# Nanobody design against a Flavihumibacter DUF3630 domain-containing protein

Target sequence: MCPVLHTHDGFTEAVIDEDGGLKRFYEVANLLAEELKIRFINKLDDFDSLIWDFSYKGHPLSLHYNIYTGICLYPKQAQKAIAKENKAVAEVASFLESKLWVNTARKYIS

Starting nanobody, numbered sequentially along the chain: QVQLVESGGGLVQVGGSLRLSCVVSGSTDDNYFTGWYRQAPGKRREMVADITISGRAYYAGSVKGRFTISRDNAKKTSYLQMNNVKPEDTGVYYCRLNLDKIYWGQGTQVTVSS

Folding the sequences together gives this model.
Amino acid sequence: MCPVLHTHDGFTEAVIDEDGGLKRFYEVANLLAEELKIRFINKLDDFDSLIWDFSYKGHPLSLHYNIYTGICLYPKQAQKAIAKENKAVAEVASFLESKLWVNTARKYIS
Amino acid sequence: QVQLVESGGGLVQVGGSLRLSCVVSGSTDDNYFTGWYRQAPGKRREMVADITISGRAYYAGSVKGRFTISRDNAKKTSYLQMNNVKPEDTGVYYCRLNLDKIYWGQGTQVTVSS
Repeated sequence: MCPVLHTHDGFTEAVIDEDGGLKRFYEVANLLAEELKIRFINKLDDFDSLIWDFSYKGHPLSLHYNIYTGICLYPKQAQKAIAKENKAVAEVASFLESKLWVNTARKYIS
Repeated sequence: QVQLVESGGGLVQVGGSLRLSCVVSGSTDDNYFTGWYRQAPGKRREMVADITISGRAYYAGSVKGRFTISRDNAKKTSYLQMNNVKPEDTGVYYCRLNLDKIYWGQGTQVTVSS
């Protein structure tokens, strides 16, 4: 399943897994940490949501789990029309798509 | 310092409409998720609606089709439009904001009368 990108008020939210749960969030976070060398900071952990911040190519982004809306990725700062931050979101989403799609293909083959 | 100021609560008749507002005051340059929760006497606080930074909304089953959450990022305000209200909608409605920590408003009372 491909991440879905939504752009609103000049910034892009990538919906990584609309139905993803907490286990899926940790899988996504581990992929980012291990393969993109991402270090998470400002971890907000609450009963119904996790918000873990990181920097990608100098752009502050947030990985967000919410039990209702799933797993998404977006620019941390509320800025209008900054194309480089939206590109960073799209690049990270594309990377995750390549890893999550591979796992889905293995499921159907076996 | 970030504060949440709710308004718009009050008395509304069954089948009527009411609009709640939540204004984020104080200094913040960060994106945030926001939502509305409610608590009836003797019950747990429950989610009513959540909205992402891009406007993706999720609703509790009991309000879906009757309530609409929206946000105006320029005014740092979220809204809960309550239509066709029912007695079970009575309770204290709280704005919630996810930022550097979880923020809650003081709550605004909604009372649905017949």

All structures and outcomes here were computed, and none was confirmed by experiment.

## CDR3 and the target strand around Ser49

The first candidate had leucine in place of the binder's Asn98, which had hydrogen-bonded to target Ser49 and rested against Ile51. Predicted binding was reduced, and the starting design remained the parent sequence. The complex could not be modelled reliably, so loss of the hydrogen bond was only a possible cause.

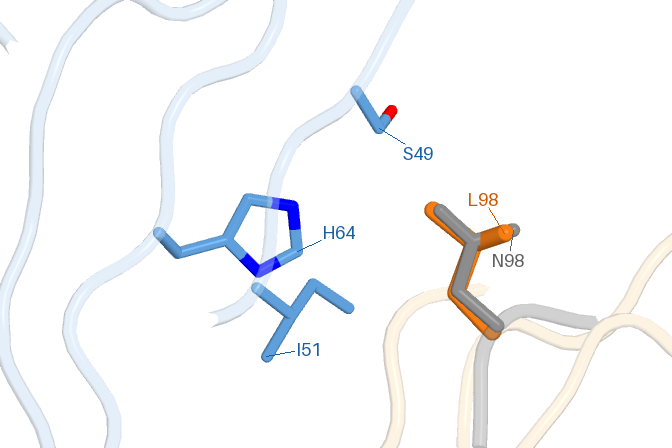
Leucine (orange) in place of Asn98 (gray), with target Ser49, Ile51 and His64 in blue. Throughout, dashed lines are the polar contacts of just the one model drawn; a bond that most other predictions lack is treated as absent in the text.

Glutamine was tried in place of Arg96, the binder's salt-bridge partner for target Asp46 and Asp48. This mutation was expected to hurt and was dropped. No dependable pose emerged, but a neutral amide probably suited this acidic patch less well than a positive charge.

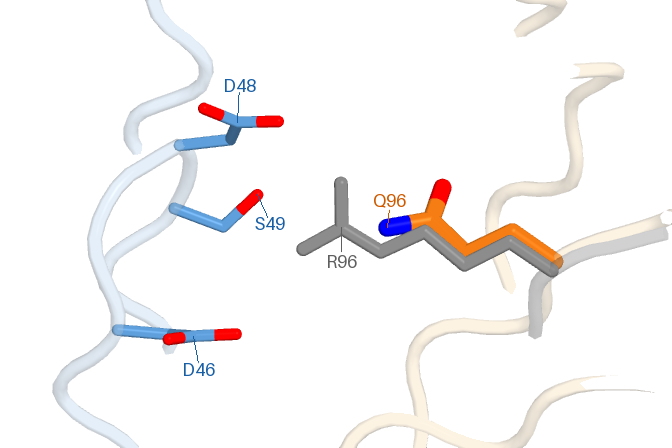
Glutamine in place of Arg96, with target Asp46, Asp48 and Ser49.

## Contacts across the three CDRs

One candidate combined glycine in place of Ser54, phenylalanine in place of Tyr58 and threonine in place of Ile102. The serine had touched and hydrogen-bonded to target Glu13, while the tyrosine lay against target Tyr68 and the isoleucine against target Asp46. The modelled interface improved, and all three mutations were kept. Gly54 retained a backbone hydrogen bond to Glu13, Phe58 met target Tyr68 and Thr69, and Thr102 hydrogen-bonded to Asp46. A hydroxyl plausibly suited that aspartate better than a hydrocarbon, though no single mutation could be credited.

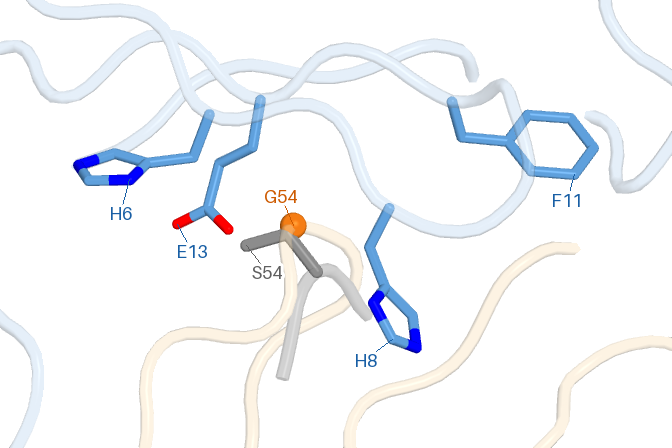
Glycine in place of Ser54, with target His6, His8, Phe11 and Glu13.

In CDR1, serine went in place of Asp30, which had formed a salt bridge with target Lys76. Predicted binding was improved, and Ser30 joined the parent sequence. The serine only grazed target Lys76, Gln77 and Ala78, so the contacts did not explain the gain.

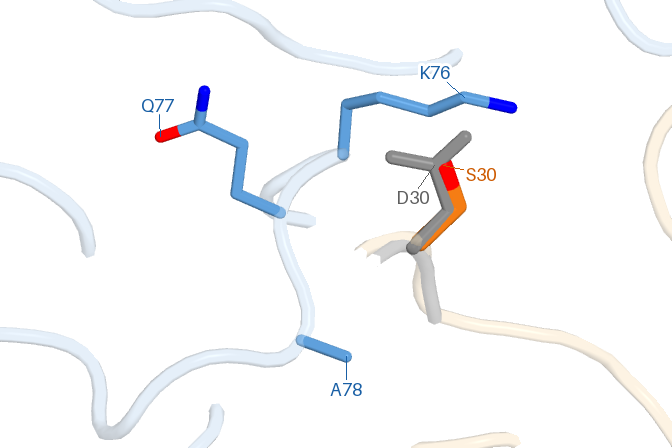
Serine in place of Asp30, with target Lys76, Gln77 and Ala78.

Next came methionine in place of Phe33, whose ring sat against target His64, Thr69, Cys72 and Tyr74. The modelled interface deteriorated sharply, so Phe33 stayed. Methionine reached target His64 and Asn66, and CDR1 lost backbone hydrogen bonds to target Lys76 and Ala78. The rigid ring may have both covered the target's strands and braced its own loop.

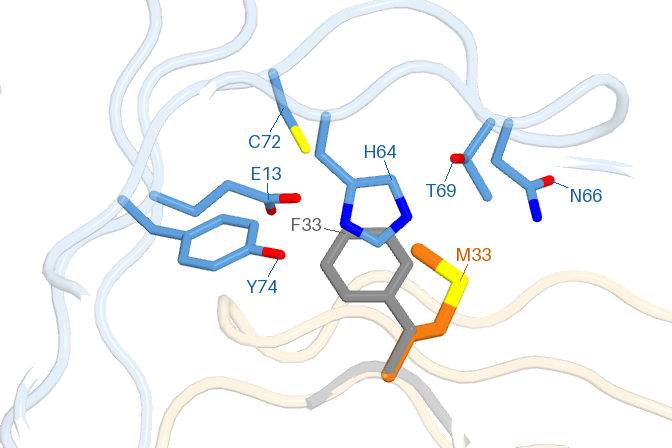
Methionine in place of Phe33, with target residues including His64, Asn66, Thr69, Cys72 and Tyr74.

Arginine was tested in place of Lys101, a CDR3 residue in marginal contact with target Leu44. Predicted binding was essentially unchanged, and the parent sequence stood. Arginine was just as peripheral, which probably explained why exchanging the two cations mattered little.

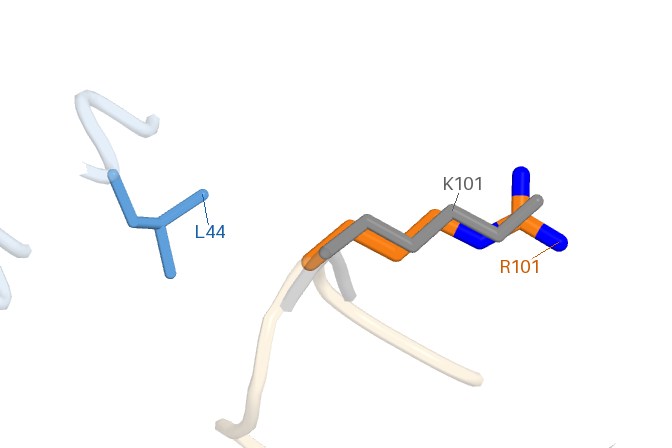
Arginine in place of Lys101, with target Leu44.

Leucine in place of Asn98 was then tried in the updated parent sequence, where the asparagine hydrogen-bonded to target Ser49 but no longer lay against Ile51. The mutation was predicted to be advantageous and was carried forward. Leu98 made a nonpolar contact with Ile51, and binder Tyr37 gained one with target Phe47, although binder Phe33 shifted away from target Cys72 and Tyr74. Since the same mutation had hurt earlier, the intervening changes presumably let the interface accommodate leucine.

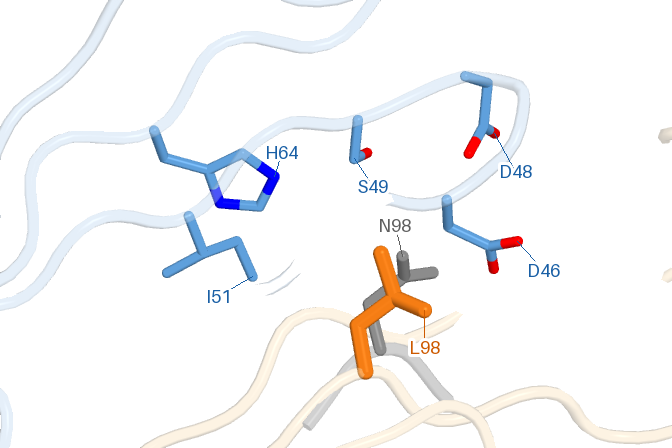
Leucine in place of Asn98, with target Asp46, Asp48, Ser49, Ile51 and His64.

## CDR2 near Glu13, and the CDR1 and CDR3 flanks

Isoleucine went in place of the binder's Arg56, which touched target His6 and Val15, formed a salt bridge with Glu13 and hydrogen-bonded to the Thr69 backbone. This was predicted to be highly damaging and was discarded. The binder could not be placed with confidence, perhaps because isoleucine offered neither arginine's reach nor its polar bonds.

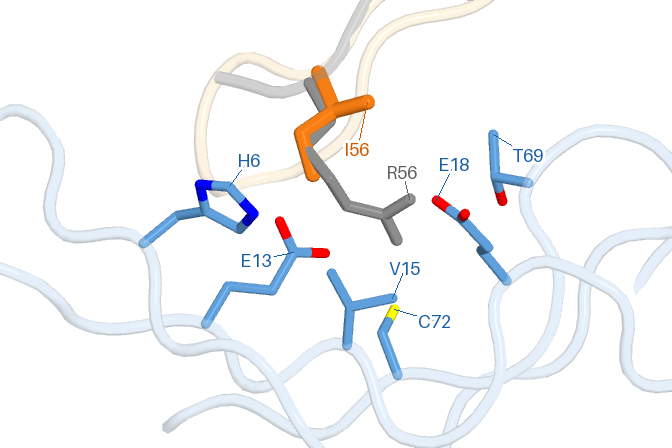
Isoleucine in place of Arg56, with target residues including His6, Glu13, Val15 and Thr69.

Another candidate carried tryptophan in place of Asp100, a CDR3 residue that only brushed target Leu44. It was predicted to be tolerated, with no clear gain, and was not adopted. Even the large indole scarcely reached target Leu44 and Lys76, suggesting a position at the rim of the interface.

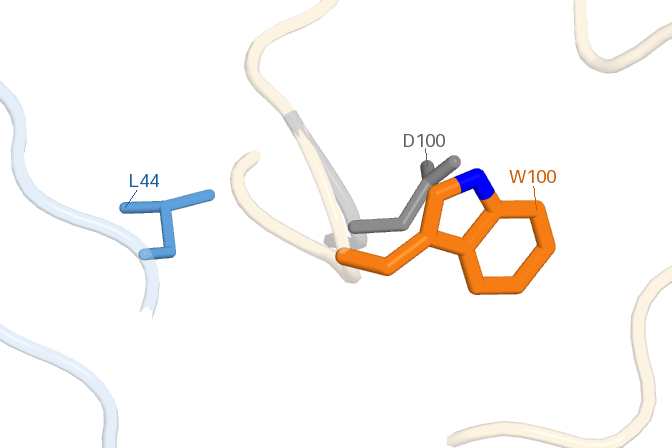
Tryptophan in place of Asp100, with target Leu44.

Serine was put back in place of Gly54, which now made only faint contact with target His6, Thr7, His8, Phe11 and Glu13. Predicted binding was greatly reduced, and glycine was retained. Serine regained a hydrogen bond to Glu13, but binder Arg56 lost its bond to the target Thr69 backbone. Even a small side chain here may have disturbed the seating of that arginine.

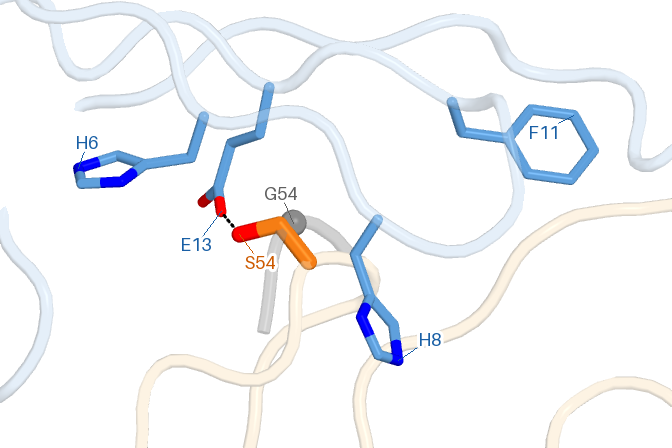
Serine in place of Gly54, with target His6, His8, Phe11 and Glu13.

Three mutations then came together: aspartate in place of Ser30, serine in place of Asn31 and isoleucine in place of Leu98. Ser30 had touched target Lys76, and Leu98 target Ile51. Asn31 had lain against target Phe11 and Ala78 while hydrogen-bonding to the backbone from Pro75 to Gln77. The modelled interface deteriorated markedly, and none was kept. Asp30 restored the Lys76 salt bridge, Ser31 bonded to the same target loop, and Ile98 touched target Leu44 and Ile51. Elsewhere, binder Arg56, Phe58 and Asn73 lost packing against target His6, Thr69 and Asp9, respectively. Local gains may have come at the expense of the wider fit, but the responsible mutation could not be identified.

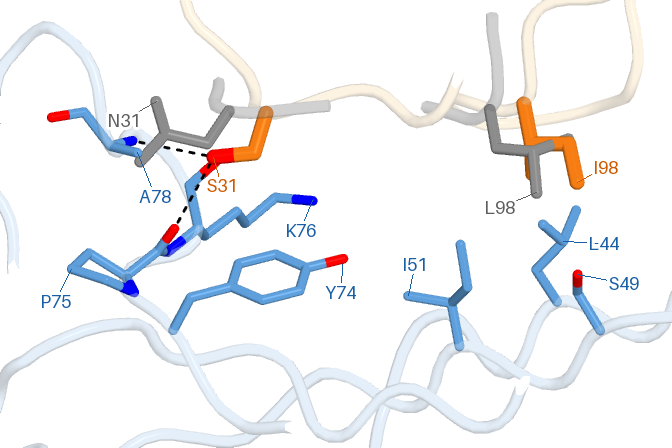
Serine in place of Asn31 and isoleucine in place of Leu98, with target residues including Leu44, Ile51, Tyr74 and Lys76.

Alanine was tried in place of Arg56, which still engaged target His6, Glu13, Val15 and Thr69. The mutation was expected to hurt severely and was rejected. No trustworthy pose was obtained. With alanine faring like isoleucine, the loss of arginine's interactions seemed a likelier cause than crowding.

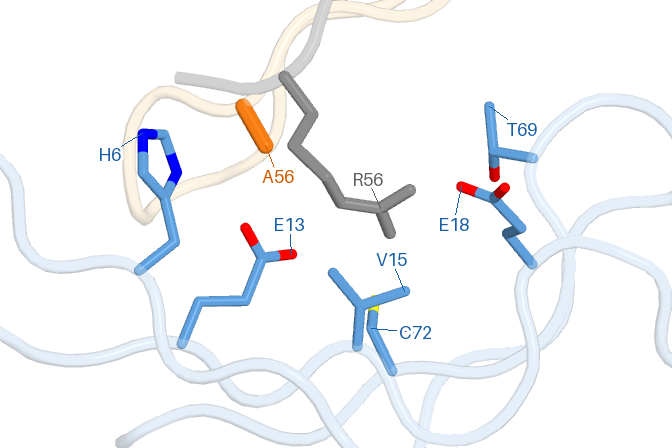
Alanine in place of Arg56, with target residues including His6, Glu13, Val15 and Thr69.

## The target's strands and the loops at Asp48 and Tyr68

Histidine went in place of the binder's Asp50, whose negative charge sat close to that of target Asp48. This was expected to help, and the candidate became the parent sequence. His50 settled against target Tyr68. In CDR3, Leu98 reached target Leu44 and Thr102 added a backbone hydrogen bond to target Asp46, while Arg96 lost its salt bridge to that aspartate. Relief of charge repulsion and the new ring contact were plausible reasons for the gain.

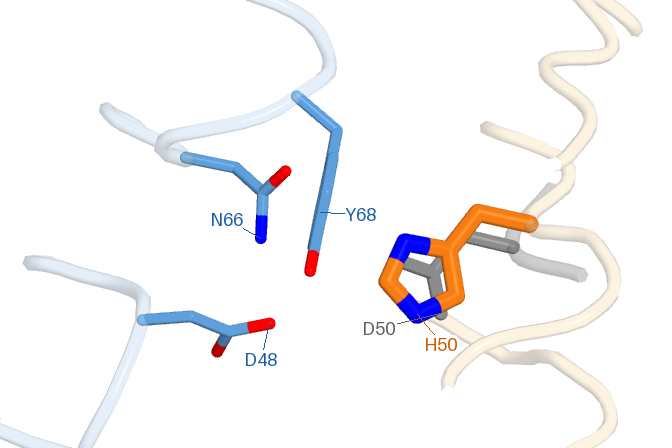
Histidine in place of Asp50, with target Asp48, Asn66 and Tyr68.

The next candidate had valine in place of Phe33, by now resting on target His64, Asn66 and Thr69. Predicted binding was reduced, and the ring was kept. Valine hardly reached His64, and CDR1 lost the same backbone hydrogen bonds as with methionine, again suggesting that phenylalanine supported the loop.

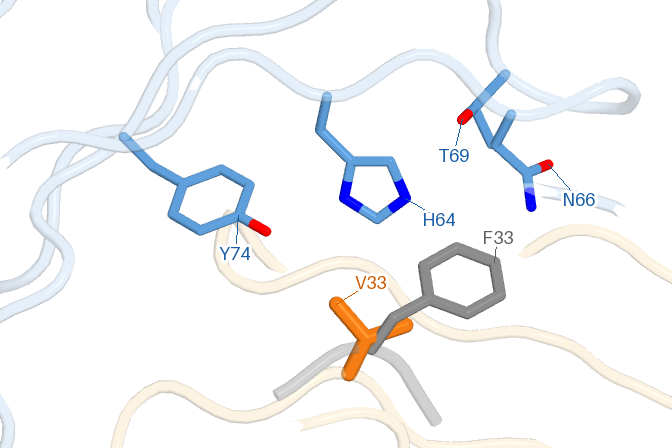
Valine in place of Phe33, with target His64, Asn66, Thr69 and Tyr74.

Valine was also tested in place of Arg56, which had added a salt bridge with target Glu18 to its earlier contacts. Predicted binding fell steeply, leaving the parent sequence as it was. Valine touched only target His6, consistent with a need for a long, positive side chain to reach the glutamates.

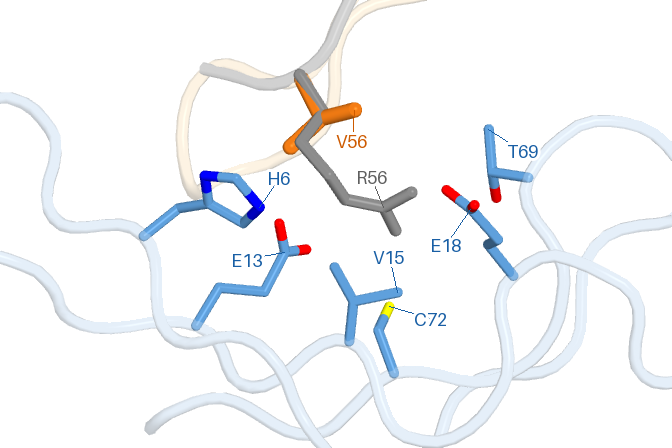
Valine in place of Arg56, with target residues including His6, Glu13, Glu18 and Thr69.

Phenylalanine was put in place of the binder's Leu98, which nestled against target Leu44, Asp46 and Ile51. The mutation was predicted to be damaging and was set aside. The ring met target Ile51 and His64, while CDR1 rearranged and lost hydrogen bonds to target Pro75 and Ala78. The extra bulk may have shifted the binder.

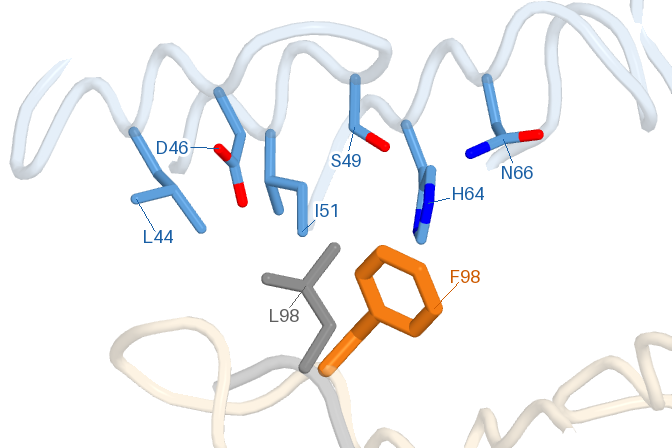
Phenylalanine in place of Leu98, with target residues including Leu44, Asp46, Ile51 and His64.

Alanine in place of Leu98 altered the same contact with target Leu44, Asp46 and Ile51. The modelled interface deteriorated, so leucine remained. Alanine only skimmed Ile51, and binder Thr102 lost its backbone hydrogen bond to Asp46. A methyl group was probably too small to fill the site.

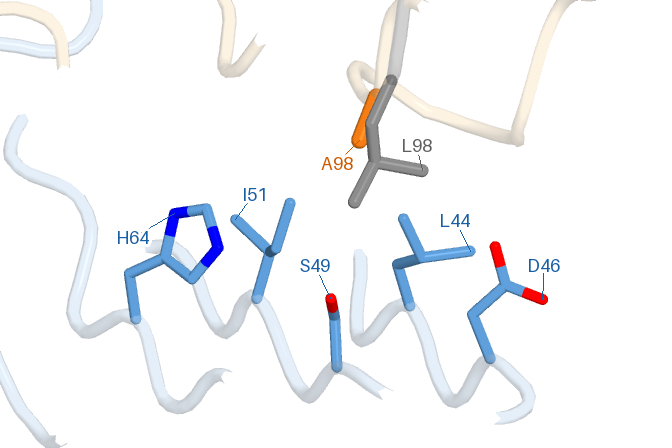
Alanine in place of Leu98, with target residues including Leu44, Asp46 and Ile51.

## The whole interface

The best design was the candidate that introduced His50, which also carried Ser30, Gly54, Phe58, Leu98 and Thr102. Its predicted binding was greatly improved over the start, and its interface was modelled with confidence.

Final sequence: QVQLVESGGGLVQVGGSLRLSCVVSGSTDSNYFTGWYRQAPGKRREMVAHITIGGRAFYAGSVKGRFTISRDNAKKTSYLQMNNVKPEDTGVYYCRLLLDKTYWGQGTQVTVSS

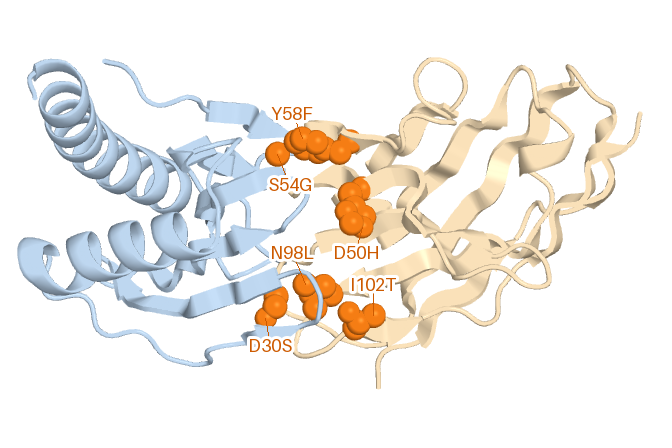
The final complex, with the target pale blue, the binder pale orange and side chains that differ from the start as orange spheres.

The predictions favored a long, positive arginine at binder position 56, facing target Glu13 and Glu18, and another arginine at 96 beside target Asp48. They preferred an aromatic ring at 33 over target His64, and glycine at 54. At 50, histidine against target Tyr68 did better than an acid near Asp48. Position 98 was best served by a medium-sized, nonpolar leucine against target Ile51, though only after other mutations were in place. Binder Asn31, Phe58 and Thr102 also made contacts but were never changed alone, while the mutations at 100 and 101 made little difference.

The modelling argued against shorter, nonpolar residues at 56, glutamine at 96, loss of the ring at 33, and a much larger or smaller side chain at 98. It also disfavored aspartate at 30 and serine at 54, even though each offered an extra polar contact with the target.